Client: How does an antibody grip a patch crowded with aspartates, whose charges are costly to take out of water? My target is the phage XkdN-like protein from Eubacterium.

Target sequence: MGEMELFFKCNKENRENREMPVCSTLKDENGNVVMWQIRHITTEENEDIRQECMEEKGGKYRLNVNKYLSKITAMSVVYPNLYDADLQDSYGKKTPESLLKAIVDCPGEYDSLVSFVQDINGFTSLREDIEKAKK

Starting Fv: VH: DVQLQESGPGLVKPSQSLSLTCSVTGYSISSHVPWNWIRQFPGNKLEWMGYILTEEKTNYNPSLKNRVSITRDTSKNQFFLKLNSVTAEDTARYYCTRRGPGTAYWGQGTLVTVSA VL: DIVMTQSQKFMSTSVGDRVSITCKASQNIINVLAWYQQKPGQSPKLLIYSASSRATGVPDRFTGSGSGTDFTLTINNMKSEDLADYFCQQNYDRPRTFGAGTKLELK

Modelled complex:
Amino acid sequence: MGEMELFFKCNKENRENREMPVCSTLKDENGNVVMWQIRHITTEENEDIRQECMEEKGGKYRLNVNKYLSKITAMSVVYPNLYDADLQDSYGKKTPESLLKAIVDCPGEYDSLVSFVQDINGFTSLREDIEKAKK
Amino acid sequence: DVQLQESGPGLVKPSQSLSLTCSVTGYSISSHVPWNWIRQFPGNKLEWMGYILTEEKTNYNPSLKNRVSITRDTSKNQFFLKLNSVTAEDTARYYCTRRGPGTAYWGQGTLVTVSA
Amino acid sequence: DIVMTQSQKFMSTSVGDRVSITCKASQNIINVLAWYQQKPGQSPKLLIYSASSRATGVPDRFTGSGSGTDFTLTINNMKSEDLADYFCQQNYDRPRTFGAGTKLELK
Repeated sequence: MGEMELFFKCNKENRENREMPVCSTLKDENGNVVMWQIRHITTEENEDIRQECMEEKGGKYRLNVNKYLSKITAMSVVYPNLYDADLQDSYGKKTPESLLKAIVDCPGEYDSLVSFVQDINGFTSLREDIEKAKK
Repeated sequence: DVQLQESGPGLVKPSQSLSLTCSVTGYSISSHVPWNWIRQFPGNKLEWMGYILTEEKTNYNPSLKNRVSITRDTSKNQFFLKLNSVTAEDTARYYCTRRGPGTAYWGQGTLVTVSA
Repeated sequence: DIVMTQSQKFMSTSVGDRVSITCKASQNIINVLAWYQQKPGQSPKLLIYSASSRATGVPDRFTGSGSGTDFTLTINNMKSEDLADYFCQQNYDRPRTFGAGTKLELK
């Protein structure tokens, strides 16, 4: 029984939120790019979003990858609060993922945020790691 | 520094219209953020009345059943509340408000009494 | 409309106490909840937004917690200037709605 004590929740470390300068056109009163706060997602959250984004086409189930990526990325953003109705109304959007794209309307900056969220959650391509090892 | 101040008549007769002005300094109301009216009844209950983003983009509390309109005059940096067909139940302190980054801006509020 | 319920209308407390004020939403609002403080004769003042983020200039003895439907404002080391009405407010959906408030009083 002592061997299992390490697995009790009180012994599990929390993953700290991360900061990222996401959108270069959003600056504070000092002219510095606003830092966004990004959280980690849980396995359960990821699986729920994957299920939501499964589409049946021709008798096969396929993951809508773009929908999935937009939803997990938007879910990870803690600051700004993409669920806030006032912020959504300011951009004329009704969902956190559509609001995210409206705020971060530079495709390269949006893709960088998507990649960052994947990286902090350990979704870095195993294929890329294998390719580096062969070289 | 952003400041909001309400003004208008403090006494309105039943069945008439209530009209209030919010004067804003330190920030342009033409900014694309919600500019709100909120009222507080005797007994402290708070009710969101609506907001204006632009002349074409307003949002009102359905509980007010089309009695409310919110407009603005960007040249004066003011926005306005009109509430039609008032009754004694509309007696309240009326606030104009706006949220900012990590903060909220509220006027002092103006008491409006609806009485014959 | 999302109903915000503050089950305690009054709470008696003493200076130095830890005080917890609760707020329950009638549906999942994620974390789009604010706490306001209102003293007699004053307009409401924002304390907490997004359930747990302190507004500018708010002392760190004020903490917000909770998500989904159950939320708590905690005042550690209560001070006499903290005697006020406290309101929760959701901004997850329109219309915005407020709790009925909780008044802190001295014992």

Consultant: Every binding outcome here is a prediction drawn from modeled complexes, so neither structures nor results are measured. Binder residues carry HC or LC for heavy or light chain, numbered sequentially along each; unprefixed residues are the target's. Initially, LC R96 pairs with D86, LC R94 and HC Y51 engage D89, and LC N91 hydrogen-bonds to D84 and D86.

Client: What happens with HC H32Y, HC P34R and LC N91Y?

Consultant: Predicted binding is far weaker. The replacements remove side chains that hydrogen-bond to S90, D84 and D86, and enlarge HC P34 beside D86. Crowding is plausible, but no reliable pose emerges to show it.

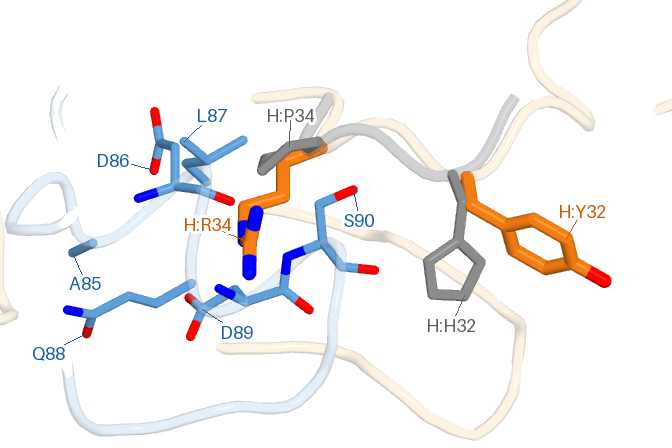
HC H32Y and HC P34R overlaid on the earlier pose near A85 through S90, with old side chains gray, new ones orange and target residues blue. Each close-up shows one of several predicted models, with close polar atoms joined by dashes; some don't hold up in repeat predictions, and the text doesn't count them.

Client: And LC V32I, LC N91D and LC R96K?

Consultant: These rank far below the start, with no dependable pose. An acid replaces the amide bonded to D84 and D86, so repulsion is a reasonable guess, though the Y83 packing and D86 salt bridge could also suffer.

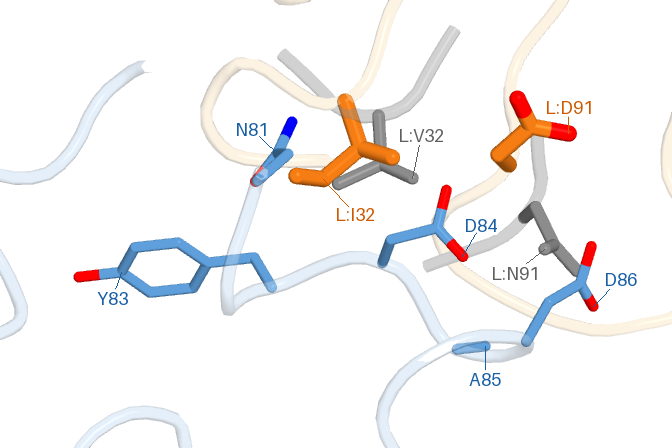
LC N91D and LC V32I near N81 and Y83 through D86.

Client: What about HC P34L, HC G102N and LC R94H?

Consultant: This step ranks better and becomes the incumbent, the design we build on. HC L34 still rests on D86, and HC N102 grazes Y79. LC H94 trades the D89 salt bridge for a hydrogen bond and removes a positive charge near K94. That relief may help, although HC H32 loses a backbone bond to S90.

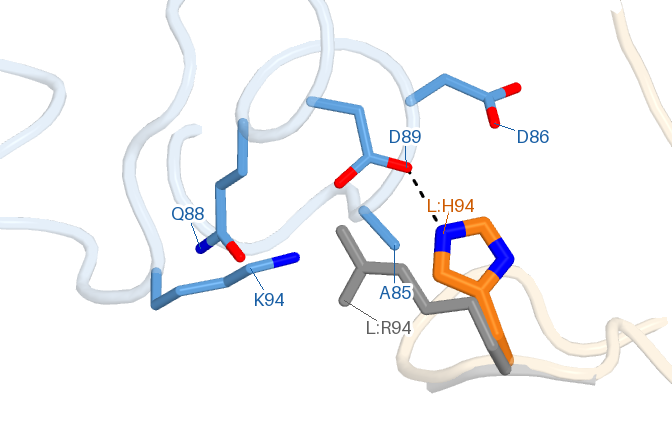
LC R94H near A85, Q88, D89 and K94.

Client: Suppose we add HC K57N, LC N31D and LC N91H.

Consultant: Predicted binding is essentially unchanged, so the incumbent stays. LC D31 preserves the N81 hydrogen bond, and HC N57 only brushes D89. LC H91 keeps the bonds to D84 and A85 but drops the one to D86, while LC H94 loses its bond to D89.

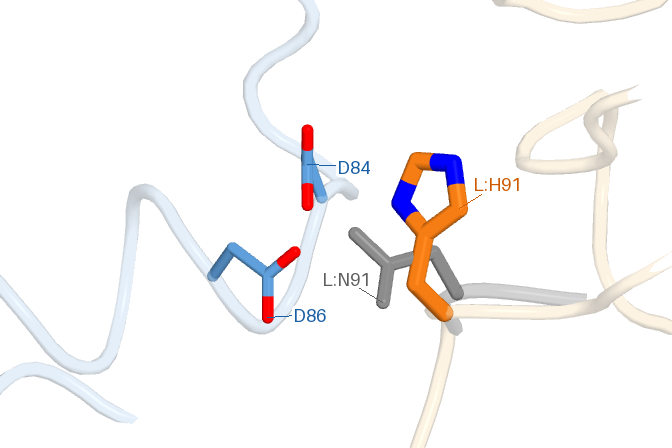
LC N91H beside D84 and D86.

Client: How do LC I30R, LC N31D and LC P95L fare?

Consultant: They are predicted to bind better and carry forward. LC R30 keeps the Y83 packing despite nearby R39, LC D31 still bonds to N81, and LC L95 makes no lasting contact. The benefit may be indirect: HC L34 now reaches D89, and LC H94 hydrogen-bonds to Q88.

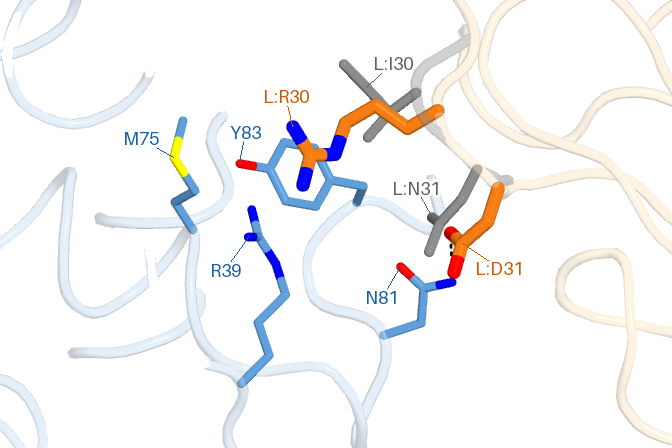
LC I30R and LC N31D near R39, M75, N81 and Y83.

Client: Then HC L34I, LC S50W and LC R96F?

Consultant: That variant scores far below the incumbent and cannot be placed reliably. Phenylalanine cannot reproduce the salt bridges from LC R96 to D86 and D89, and tryptophan may be too large where serine bonds to N81.

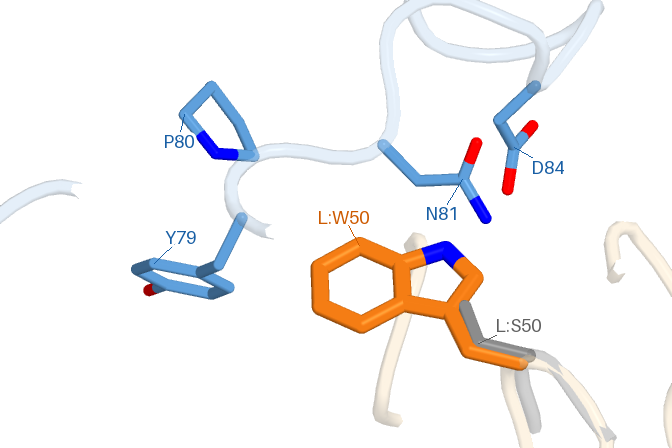
LC S50W overlaid on the earlier pose near Y79, P80, N81 and D84.

Client: What of HC Y51K, LC S50N and LC H94Y?

Consultant: Predicted binding is sharply reduced, even though HC K51 forms salt bridges to D86 and D89 and LC N50 holds N81. LC Y94 loses the hydrogen bonds to Q88 and D89, and HC R99 loses its bridge to D86. New charge pairs apparently cannot make up for the disrupted network.

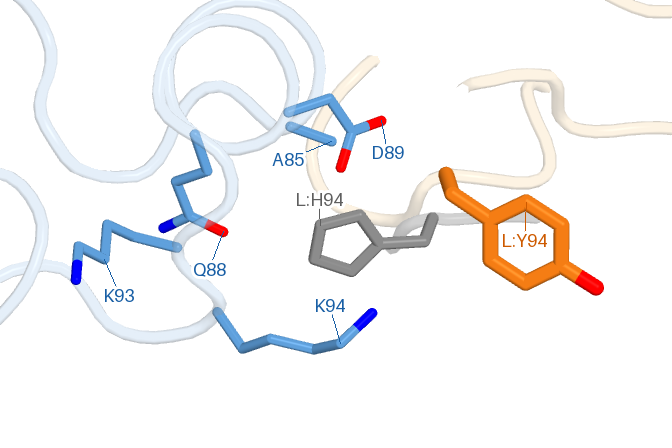
LC H94Y near A85, Q88, D89 and K94.

Client: And HC Y51R, LC R30Y and LC Y92I?

Consultant: They rank far worse. HC R51 exchanges tyrosine's hydrogen bond to D89 for a salt bridge. LC Y30 still lies against Y83, but LC I92 hardly reaches that ring, so lost aromatic packing may contribute.

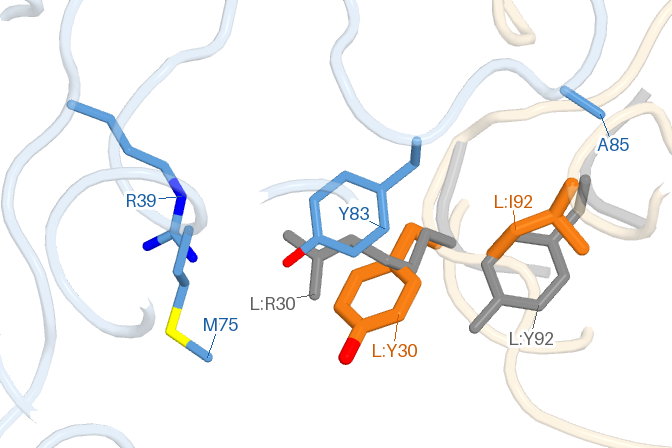
LC R30Y and LC Y92I near R39, M75, Y83 and A85.

Client: How about HC L53Y, HC N59S and HC R99Y?

Consultant: This step is predicted to bind worse. HC Y53 gains packing on S90 and a bond to its backbone, but HC S59 gives up a faint D89 contact, and HC Y99 merely leans on D86. Losing the salt bridge there may outweigh the gains.

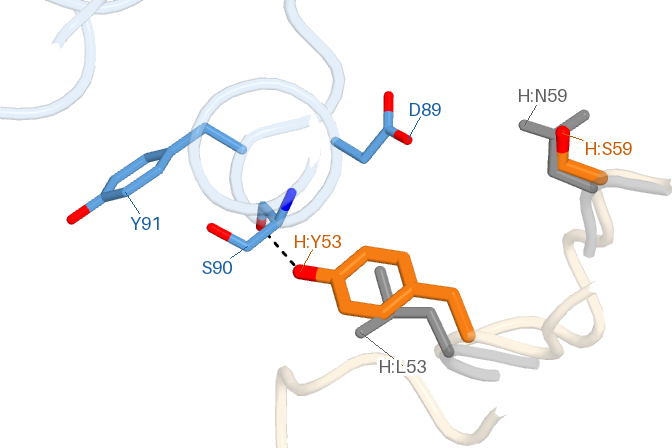
HC L53Y and HC N59S near D89, S90 and Y91.

Client: What do HC L34W, LC R30Y and LC Y92L do?

Consultant: Predicted binding is much weaker, and the pose is uncertain. Tryptophan may not fit where leucine meets D86 and D89, while both LC replacements alter residues that cover Y83.

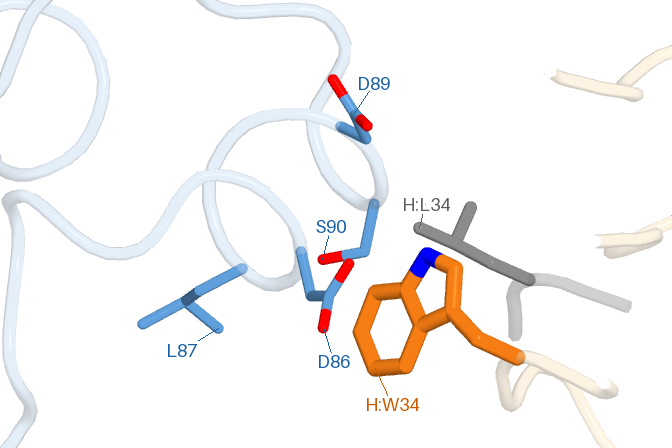
HC L34W beside D86, L87, D89 and S90.

Client: And HC H32R, HC L34F and LC R30Y?

Consultant: Again the variant ranks far worse, without a trustworthy pose. HC H32 only skims S90 beforehand, so I suspect the ring at HC 34 or the change beside Y83. These steps cannot separate the two.

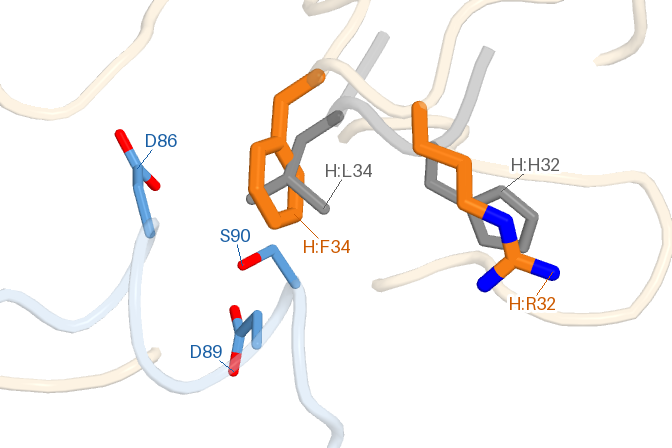
HC L34F and HC H32R near D86, D89 and S90.

Client: What follows from HC L53V, HC K57N and LC N91H?

Consultant: Predicted binding is improved, giving a new incumbent. HC N57 bonds to the D89 backbone, while HC V53 stays peripheral. LC H91 hydrogen-bonds to D84 instead of D86, rests against D86 and keeps the A85 backbone bond. HC L34 gains packing on S90, and LC H94 on Q88 and K94, though LC S50 loses its N81 bond. The same asparagine and histidine bring no net gain in the earlier combination, so context seems to matter.

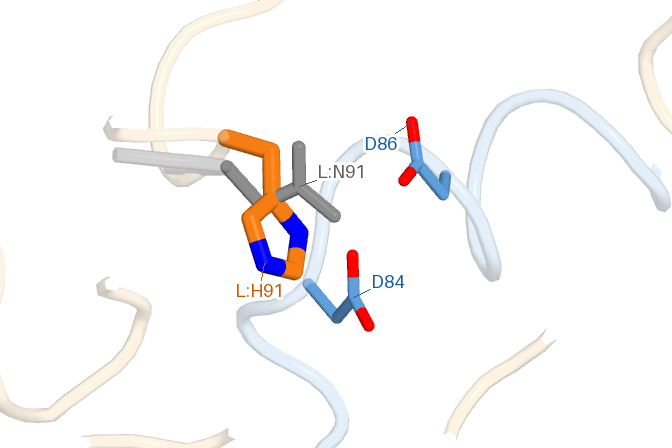
LC N91H with D84 and D86.

Client: Consider HC Y51V, HC N57S and LC R96W.

Consultant: The result scores far below the incumbent, and the pose shifts. Both shortened HC side chains lose their hydrogen bonds to D89. LC W96 bonds to D86 but supplies no salt bridges, probably leaving these acids poorly compensated.

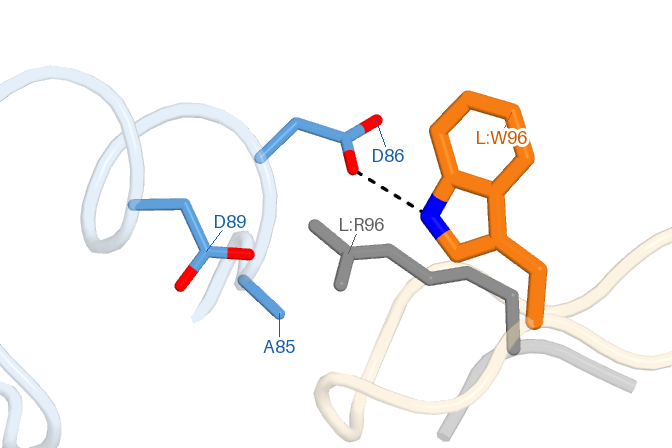
LC R96W near A85, D86 and D89.

Client: What about HC V53L, HC T54S and LC H91D?

Consultant: They are predicted to bind far worse. Neither HC replacement changes its own contacts, but LC D91 puts a negative charge beside D84 and D86 and loses the D84 bond. HC N57 and LC R96 also lose bonds to the target backbone. Repulsion is the likeliest cause, consistent with the earlier aspartate here.

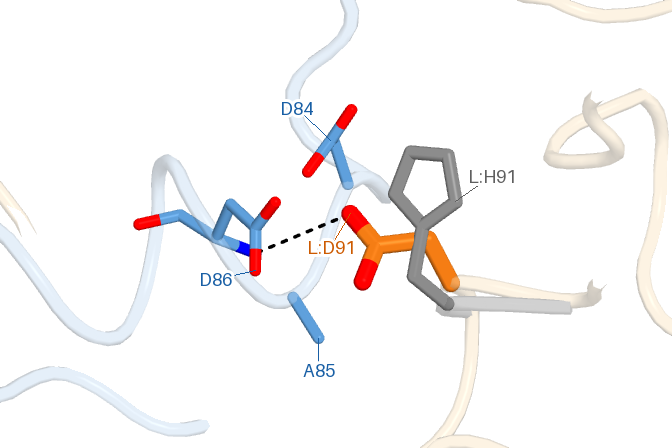
LC H91D beside D84, A85 and D86.

Client: And LC D31E, LC S50A and LC R96T?

Consultant: Predicted binding is reduced. LC E31 loses the N81 hydrogen bond, LC A50 falls out of contact, and LC T96 abandons A85, D86 and D89. New packing elsewhere, including HC P101 on L87, seems insufficient to compensate.

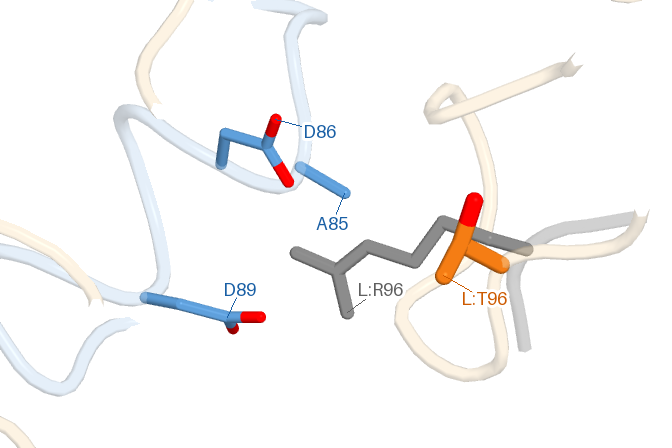
LC R96T near A85, D86 and D89.

Client: How do HC N57K, LC H91N and LC H94F compare?

Consultant: They rank far worse. HC K57 keeps the D89 backbone bond, but LC N91 retains only its backbone bond to A85. LC F94 loses histidine's hold on A85, Q88, D89 and K94, suggesting that a ring without polar atoms is inadequate here.

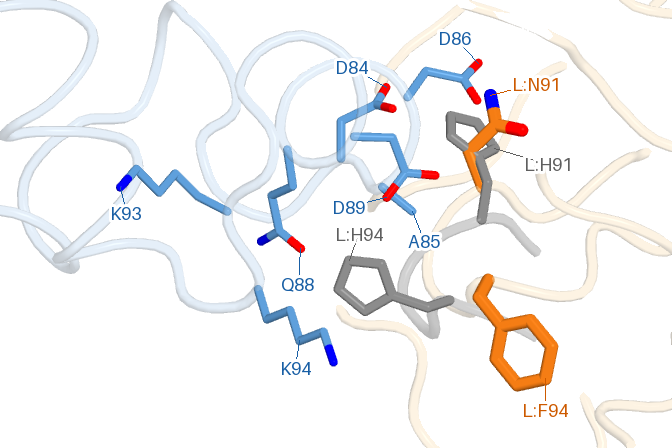
LC H91N and LC H94F near D84, A85, D86, Q88, D89 and K94.

Client: Which design comes out on top?

Consultant: The incumbent from step twelve, which ranks far above the start and has a confidently modeled interface. It carries HC P34L, HC L53V, HC K57N, HC G102N, LC I30R, LC N31D, LC N91H, LC R94H and LC P95L.

Final Fv: VH: DVQLQESGPGLVKPSQSLSLTCSVTGYSISSHVLWNWIRQFPGNKLEWMGYIVTEENTNYNPSLKNRVSITRDTSKNQFFLKLNSVTAEDTARYYCTRRGPNTAYWGQGTLVTVSA VL: DIVMTQSQKFMSTSVGDRVSITCKASQNIRDVLAWYQQKPGQSPKLLIYSASSRATGVPDRFTGSGSGTDFTLTINNMKSEDLADYFCQQHYDHLRTFGAGTKLELK

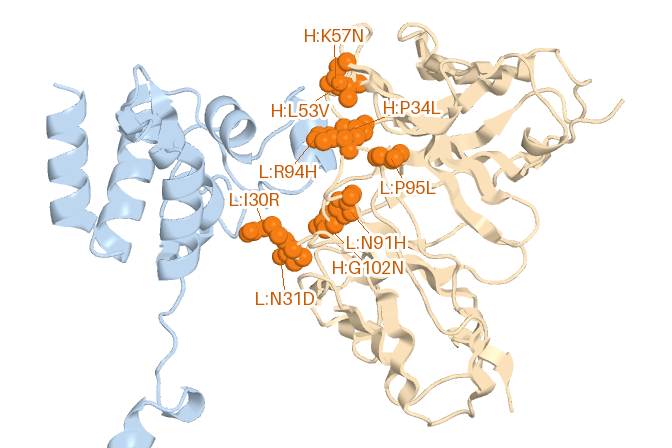
The final complex, with the target pale blue, the binder pale orange and side chains that differ from the start as orange spheres.

Client: So what does this target want from a binder?

Consultant: The replacements come in groups, so individual preferences are inferences. The predictions favor well-placed partners for D84, D86 and D89: arginine at LC 96 for salt bridges, probably supported by HC R99, and histidines at LC 91 and LC 94 that both hydrogen-bond and pack. Tyrosine at HC 51 and asparagine at HC 57 bond to D89, with a medium-sized leucine at HC 34 alongside. Nearby, LC R30, LC V32 and LC Y92 cover Y83, and a short polar side chain at LC 31 meets N81.

They disfavor an acid at LC 91, bulky aromatics at HC 34, phenylalanine or tyrosine at LC 94, and giving up LC R96 or LC Y92. Positive charge alone appears insufficient: variants with lysine or arginine at HC 51 form salt bridges there and still rank far worse.